Mutating a minibinder against a CopG family ribbon-helix-helix protein

The target was a ribbon-helix-helix protein of the CopG family.

Target sequence: MSKTEQTAIRISEELIARIDRYIENKQKEIPYKKLTRSDAIRMLLHQELELKEKDYVLELISSNEEALSEQLNKKAEELATESPNEPVIVPPNK

Starting binder sequence: SSEREDLKIILELIPAAAGLSMPFEEMKRRVEELPNIPPEDKEKIIRFLKLIHMLAKLEKAEAEAQ

This is the structural model for those sequences.
């Protein structure tokens, strides 16, 4: 069993009502287990955190694409300038 | 499969591209099969993996020439 910690938070009546509506709809998909508010809160937190983590990775990809492209161009230029005036010693592709 | 599984696959493909441990077309296919990623994001991921893969190939070629 994974470690758990208990954290207490105050939740508004409006937010509780929204959670209860979520349970009502989700319960249709899981007819043989009664979903509790705790179940719903854990499910919603997991879902949102997974989306945030995905968005973060995609943002890192987008923000690093230009830098990586520039690094590639510089490496290709370095290899090209090594060719024209000196013999290329290629391991045996022999 | 969930958003988490898609993310796990993406994060496994990055070191595979850098290490040249998988052909690029296989990496592209695995991204294309992800069920929870919109097509425009798939394109971004594929471009990123291609850049990593191409850089790794150039670095390998440079190391073999020395």
């Amino acid at each position: 069993m994974s470690k758990t910690e208990q954290t207490a938070i105050r939740i508004s009546e409006e937010l509780i009502a929204r959670i209860d509506r979520y349970i009502e709809n989700k319960q249709k998909e899981i007819p043989y287990k009664k979903l509790t508010r705790s179940d719903a809160i854990r499910m919603l937190l997991h879902q949102e955190l997974e989306l945030k983590e995905k968005d973060y990775v995609l943002e890192l990809i987008s923000s690093n694409e230009e830098a990586l492209s520039e690094q590639l161009n510089k490496k290709a230029e370095e290899l090209a300038t090594e060719s024209p005036n000196e013999p290329v010693i290629v391991p045996p592709n022999k | 499969s969930s958003e988490r599984e898609d993310l796990k696959i993406i994060l496994e493909l990055i070191p595979a591209a850098a290490g040249l441990s998988m052909p690029f077309e296989e990496m592209k296919r695995r991204v294309e099969e992800l069920p929870n990623i919109p097509p425009e994001d798939k394109e971004k991921i594929i471009r990123f993996l291609k850049l990593i893969h191409m850089l790794a190939k150039l670095e390998k070629a440079e190391a073999e020439a020395q």

All structures and binding outcomes described here were predicted computationally rather than measured.

1. The first variant made Ala56Gly in helix 3 of the starting binder, our initial template, where the alanine had no steady contact with the target. It was predicted to bind worse, and no reliable complex emerged. Glycine probably loosened the helix, which could matter even at a position off the interface.

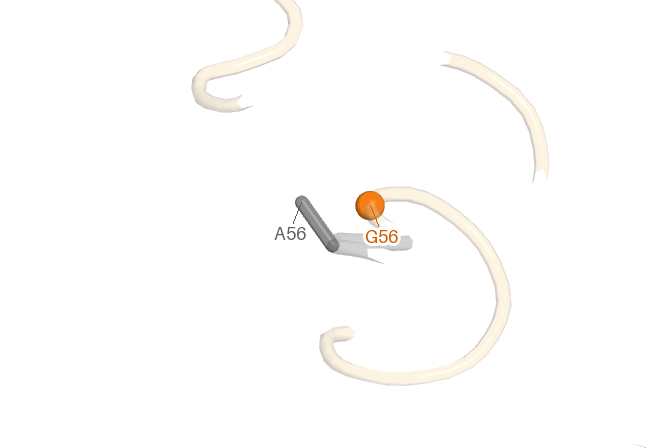
Ala56Gly, with the old side chain gray and the new orange; target residues, blue in other close-ups, are too distant to be drawn. The close-ups each come from a single predicted structure, whose polar contacts are dashed; the text follows the consensus of the predictions, so the two can differ.

2. Ile45Leu/Phe48Met/Leu51Met changed three hydrophobic residues in helix 3. Ile45 had rested on target Leu58, Phe48 on target Ile61, Asn64 and Leu68, and Leu51 on target Leu68 and Ser69. Predicted binding was weaker, and the binder's placement became uncertain. This surface may need particular shapes as well as hydrophobicity, though the three effects could not be separated.

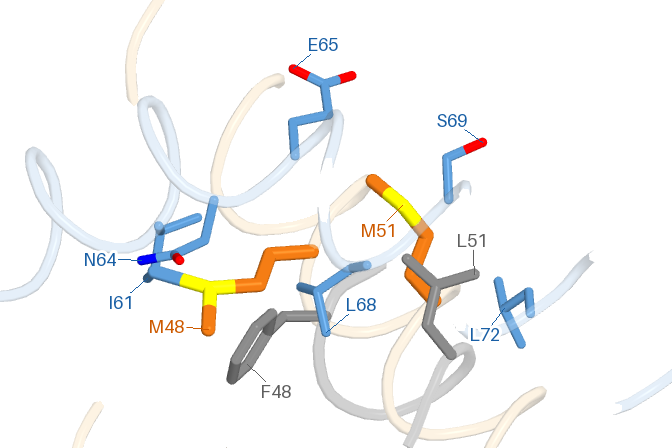
Leu51Met and Phe48Met with target Ile61, Asn64, Glu65, Leu68, Ser69 and Leu72.

3. Met54Glu put a carboxylate in helix 3 where methionine had lain against target Leu72. The mutation was predicted to boost binding greatly and entered the template. Glu54 still touched that leucine, so the contacts did not explain the gain. Perhaps the site is partly exposed, suiting a side chain that packs through its stem and offers water a polar tip.

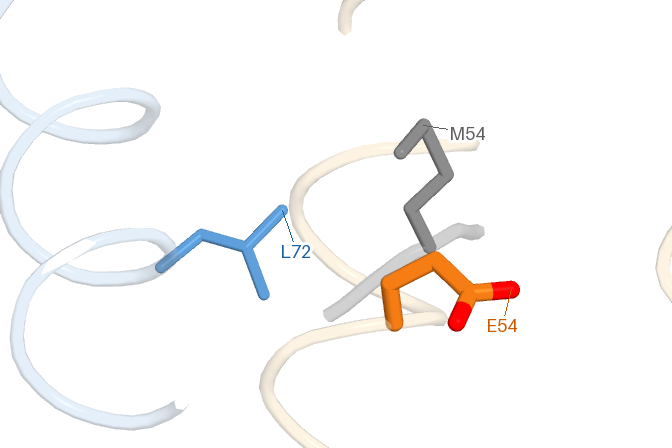
Met54Glu beside target Leu72.

4. Glu3Asp shortened an acidic residue in helix 1 that had only grazed target Glu50 and Leu51. Predicted affinity was higher, and the mutation was kept. Asp3 settled against both residues and formed a salt bridge with target Lys54, which also gained a salt bridge from binder Asp6 and a hydrogen bond from the backbone of binder Asn36. The shorter side chain apparently let the binder close around the lysine.

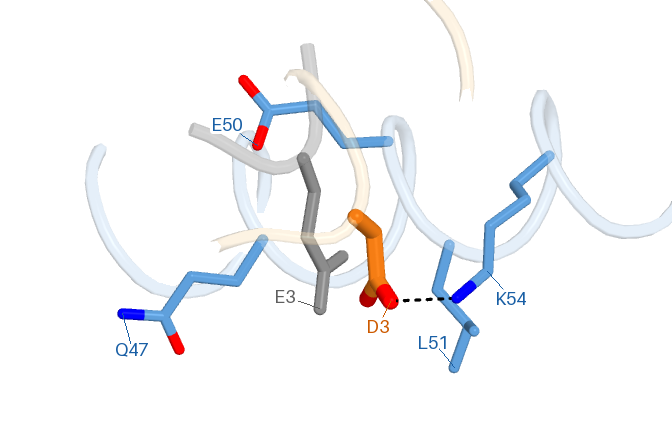
Glu3Asp with target Gln47, Glu50, Leu51 and Lys54.

5. Arg4Tyr/Arg47Lys/Glu62Met altered three charged residues. In helix 1, Arg4 had touched target Glu50; in helix 3, Arg47 had paired with target Glu65, and Glu62 with target Lys75 while leaning on Leu79. The predicted effect was strongly negative, leaving no dependable binding mode. Disturbing two salt bridges was a plausible cause, although the tyrosine may also have contributed.

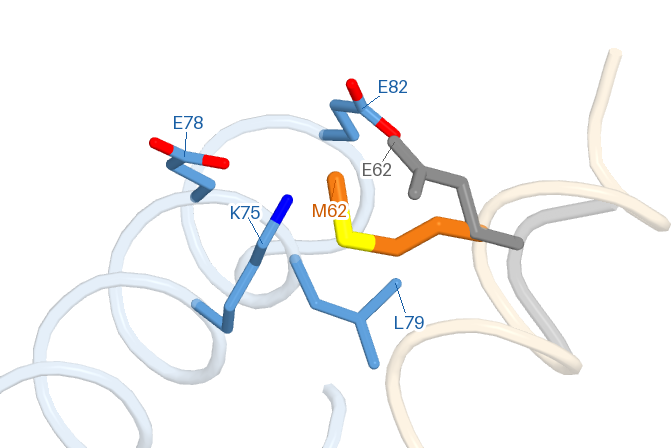
Glu62Met with target Lys75, Glu78, Leu79 and Glu82.

6. Leu7Thr/Lys8Arg/Pro38Ser combined two mutations in helix 1 with one in the loop before helix 3. Only Leu7 had made steady contacts, with target Glu53, Lys54 and Val57. This variant was predicted to bind better and became the template. Thr7 merely brushed the target, and Arg8 and Ser38 made no lasting contact, while at target Lys54 binder Ile37 gained packing and Asp6 lost its salt bridge. A smaller, polar residue might suit this charged patch, but no mutation could be credited individually.

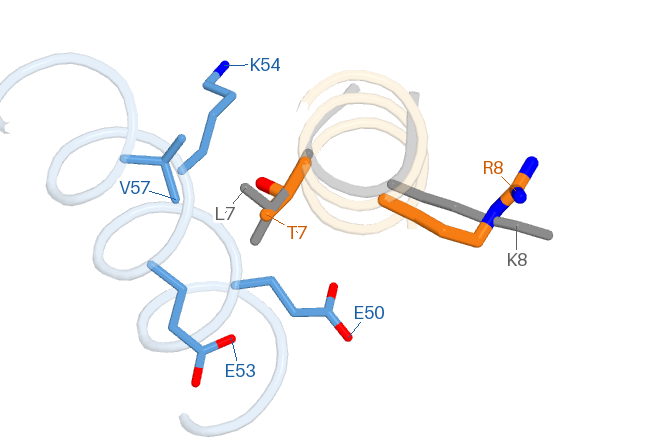
Leu7Thr and Lys8Arg with target Glu50, Glu53, Lys54 and Val57.

7. Ile45Val removed one carbon from the helix 3 residue lying on target Leu58. Predicted binding was about the same, and the template kept isoleucine. Val45 only skimmed target Leu58 and Ile61, and binder Ile37 came away from target Lys54, suggesting that somewhat looser packing was tolerable here.

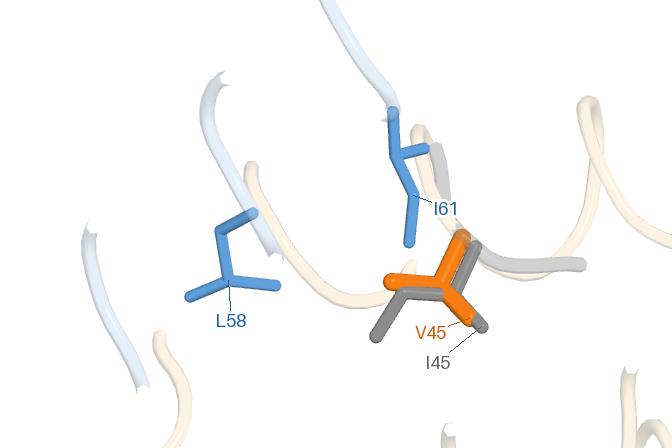
Ile45Val with target Leu58 and Ile61.

8. Asn36Gln/Ile37Asn/Glu62Val changed two loop residues that met target Lys54, along with the glutamate paired with target Lys75. It was predicted to diminish binding. Both loop contacts survived, but Val62 retained only the packing on target Leu79. Binder Leu58 lost touch with that leucine, and binder Glu59 came against target Lys75. The missing salt bridge was a likely contributor, consistent with variant 5, though neither variant isolated it.

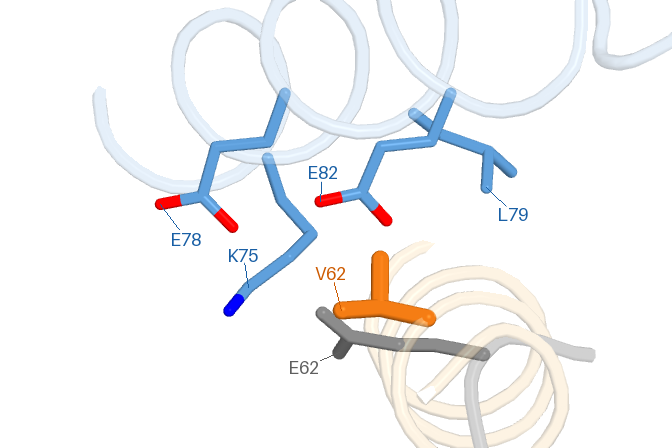
Glu62Val with target Lys75, Glu78, Leu79 and Glu82.

9. Ser1Asn/Asp3Glu/Glu54Leu replaced the N-terminal serine hydrogen bonded to target Glu50, the aspartate nestled among target Glu50, Leu51 and Lys54, and the glutamate on target Leu72. Predicted affinity was lower. Asn1 and Glu3 both lost hold of target Glu50, although Glu3 kept the salt bridge and Leu54 still reached target Leu72. A looser N terminus, renewed hydrophobicity at binder position 54, or both could have been responsible.

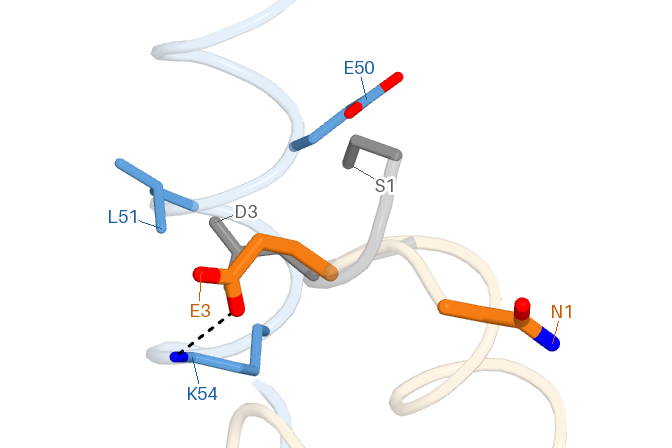
Asp3Glu and Ser1Asn with target Glu50, Leu51 and Lys54.

10. Asn36Ala trimmed the loop residue whose backbone hydrogen bonded to target Lys54. The predicted effect was neutral, and the template stood. Ala36 made the same bond, presumably because a main-chain interaction had little need of the side-chain amide.

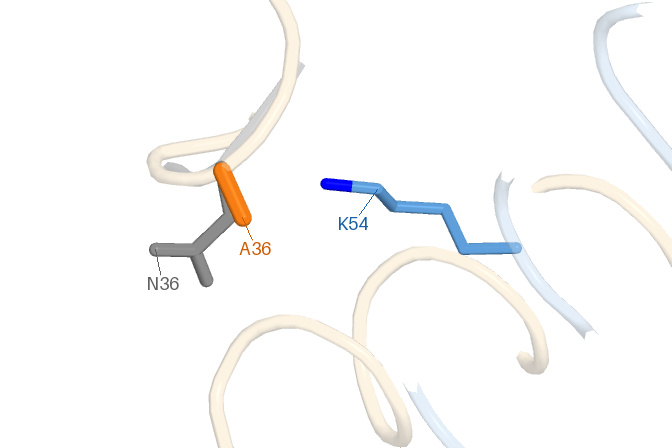
Asn36Ala beside target Lys54.

11. Asp3Glu/Arg4Lys/Asp41Ile changed two helix 1 residues touching target Glu50, with Asp3 also engaging Leu51 and Lys54, and a helix 3 aspartate resting on target Leu58. The variant was predicted to bind far worse and could not be placed with confidence. Glutamate had already looked less suitable at position 3, but losing the arginine or the aspartate early in helix 3 may have added to the cost.

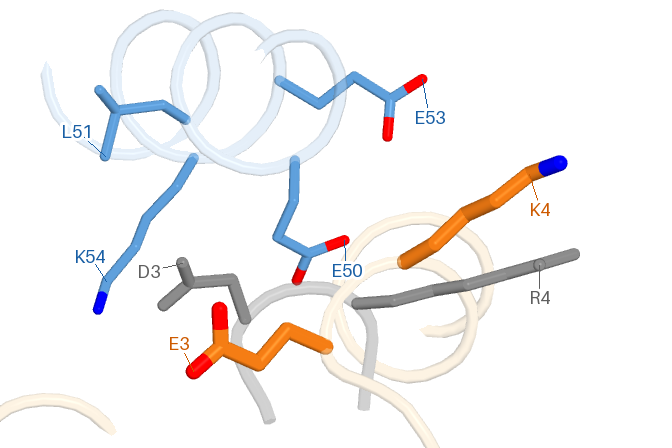
Asp3Glu and Arg4Lys with target Glu50, Leu51, Glu53 and Lys54.

12. Ile52Lys introduced a charge where helix 3 met target Leu68. Predicted affinity was essentially unchanged, and the mutation was not kept. Lys52 preserved the contact, probably because its aliphatic stem could stand in for isoleucine while its amine stayed solvated.

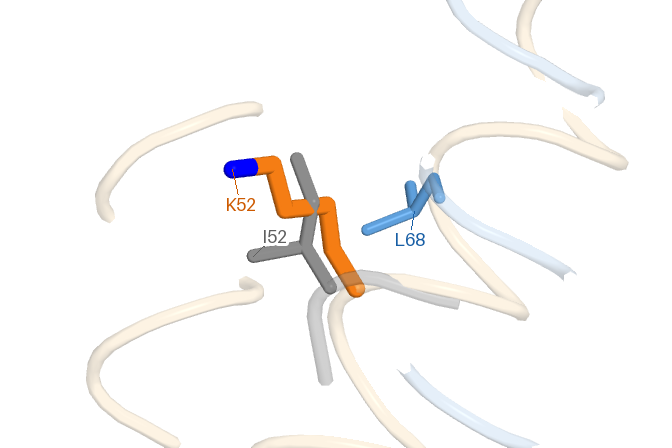
Ile52Lys beside target Leu68.

13. Ile37Tyr/Arg47Met/Phe48Lys replaced the loop isoleucine on target Lys54, the arginine paired with target Glu65, and the ring lying across target Ile61, Asn64, Glu65 and Leu68. Predicted binding was much weaker. Tyr37 moved to target Val57 and Ile61, Met47 touched Glu65 without a salt bridge, and Lys48 hydrogen bonded to the target backbone at Leu60 and Ser63. Binder Asp3 lost its packing, while Arg4 and Arg8 paired with target Glu50. The interface seemed to have shifted, with new polar contacts compensating poorly for those lost.

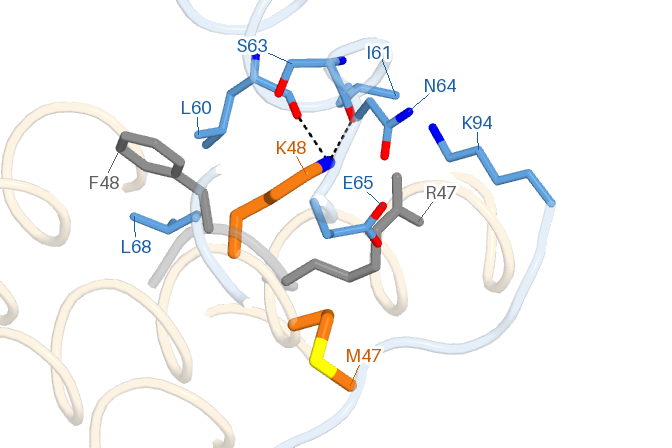
Phe48Lys and Arg47Met with target residues including Leu60, Ile61, Ser63, Asn64, Glu65 and Leu68.

14. Glu54Thr placed a small, neutral side chain at the helix 3 position touching target Leu72. Predicted binding held level, so glutamate stayed. Thr54 kept the contact, although binder Leu58 lost its own with that leucine. Since threonine matched glutamate, the advantage over methionine probably came from polarity more than from charge.

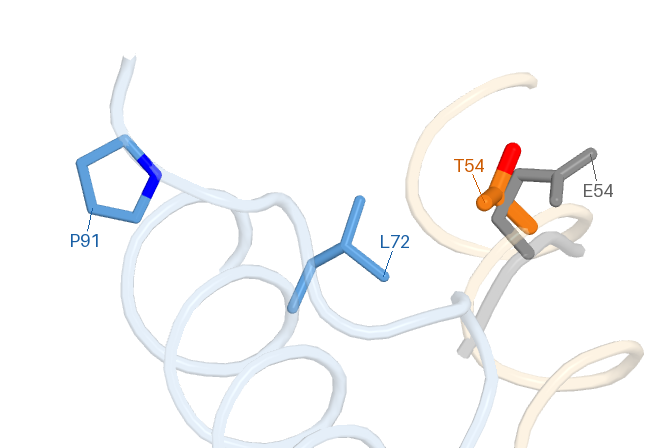
Glu54Thr with target Leu72 and Pro91.

15. Glu33Ala removed a helix 2 charge that had no steady partner on the target. It made no appreciable difference to predicted affinity and was not carried forward. Ala33 also stayed off the interface. Binder Asp6 regained its salt bridge with target Lys54, suggesting, as in variant 6, that this pair counted for little.

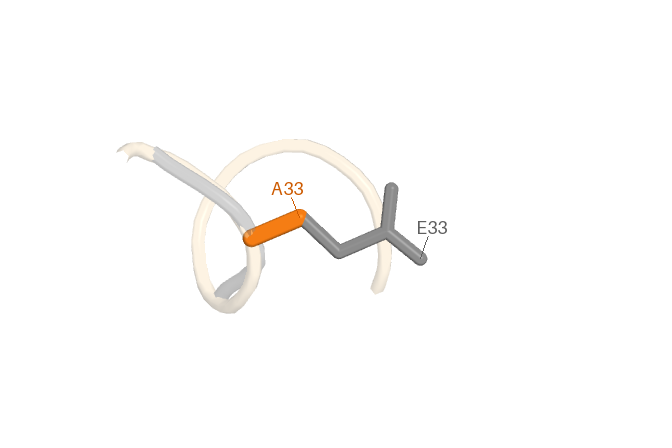
Glu33Ala, with no target residue near enough to be drawn.

16. Leu11Met/Ile37Val/Ile45Trp changed residues in helix 1, the loop and helix 3 that had lain on target Val57, Lys54 and Leu58, respectively. The combination was predicted to diminish binding sharply, and no well-defined complex remained. Tryptophan may have been too bulky for a site that accepted isoleucine or valine, though its effect was not isolated.

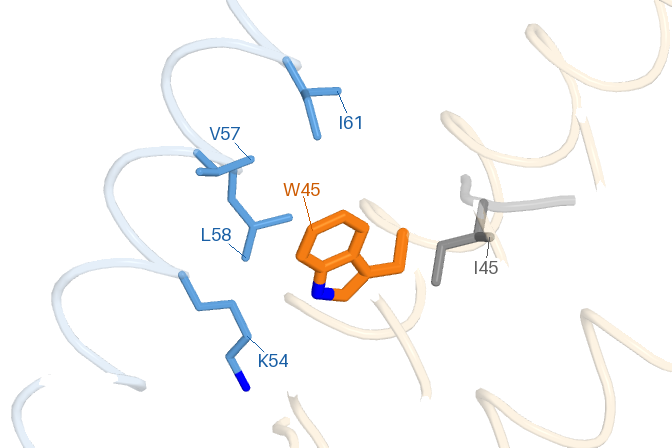
Ile45Trp with target Lys54, Val57, Leu58 and Ile61.

The best design was variant 6, which carried Glu3Asp/Leu7Thr/Lys8Arg/Pro38Ser/Met54Glu and was predicted to bind far better than the starting binder.

Final sequence: SSDREDTRIILELIPAAAGLSMPFEEMKRRVEELPNISPEDKEKIIRFLKLIHELAKLEKAEAEAQ

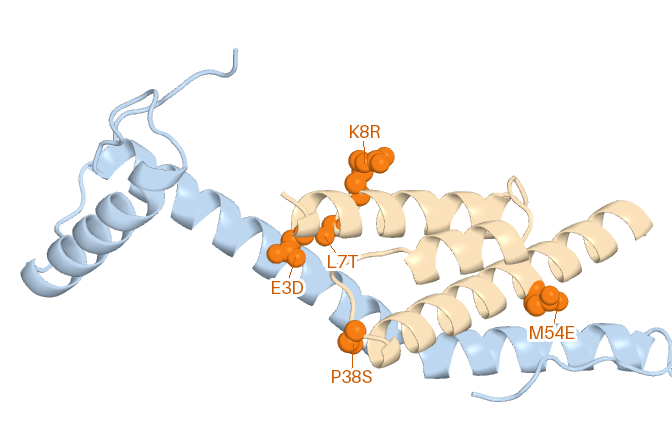
The final complex, with the target pale blue, the binder pale orange and side chains that differ from the start as orange spheres.

The predictions favored a hydrophobic stripe along binder helix 3, with Ile45, Phe48, Leu51, Leu55 and Leu58 covering the target's helical surface from Leu58 to Leu79. Alongside it, binder Arg47 and Glu62 supplied opposite charges for target Glu65 and Lys75. The clearest preferences, each supported by a single mutation, were for a polar residue at binder position 54, beside target Leu72, and a short aspartate at position 3, against target Glu50, Leu51 and Lys54. Nearby, binder Ser1 and Arg4 met target Glu50, Leu11 covered target Val57, and the loop at positions 36 and 37 held target Lys54.

Predicted binding tolerated alanine at binder position 33 or 36, valine at 45 and lysine at 52. It disfavored glycine at 56, methionine at 54 and glutamate at 3. Less certainly, because the evidence came from combined mutations, the predictions also argued against replacing the Phe48 ring, crowding position 45 or giving up the salt bridges of helix 3.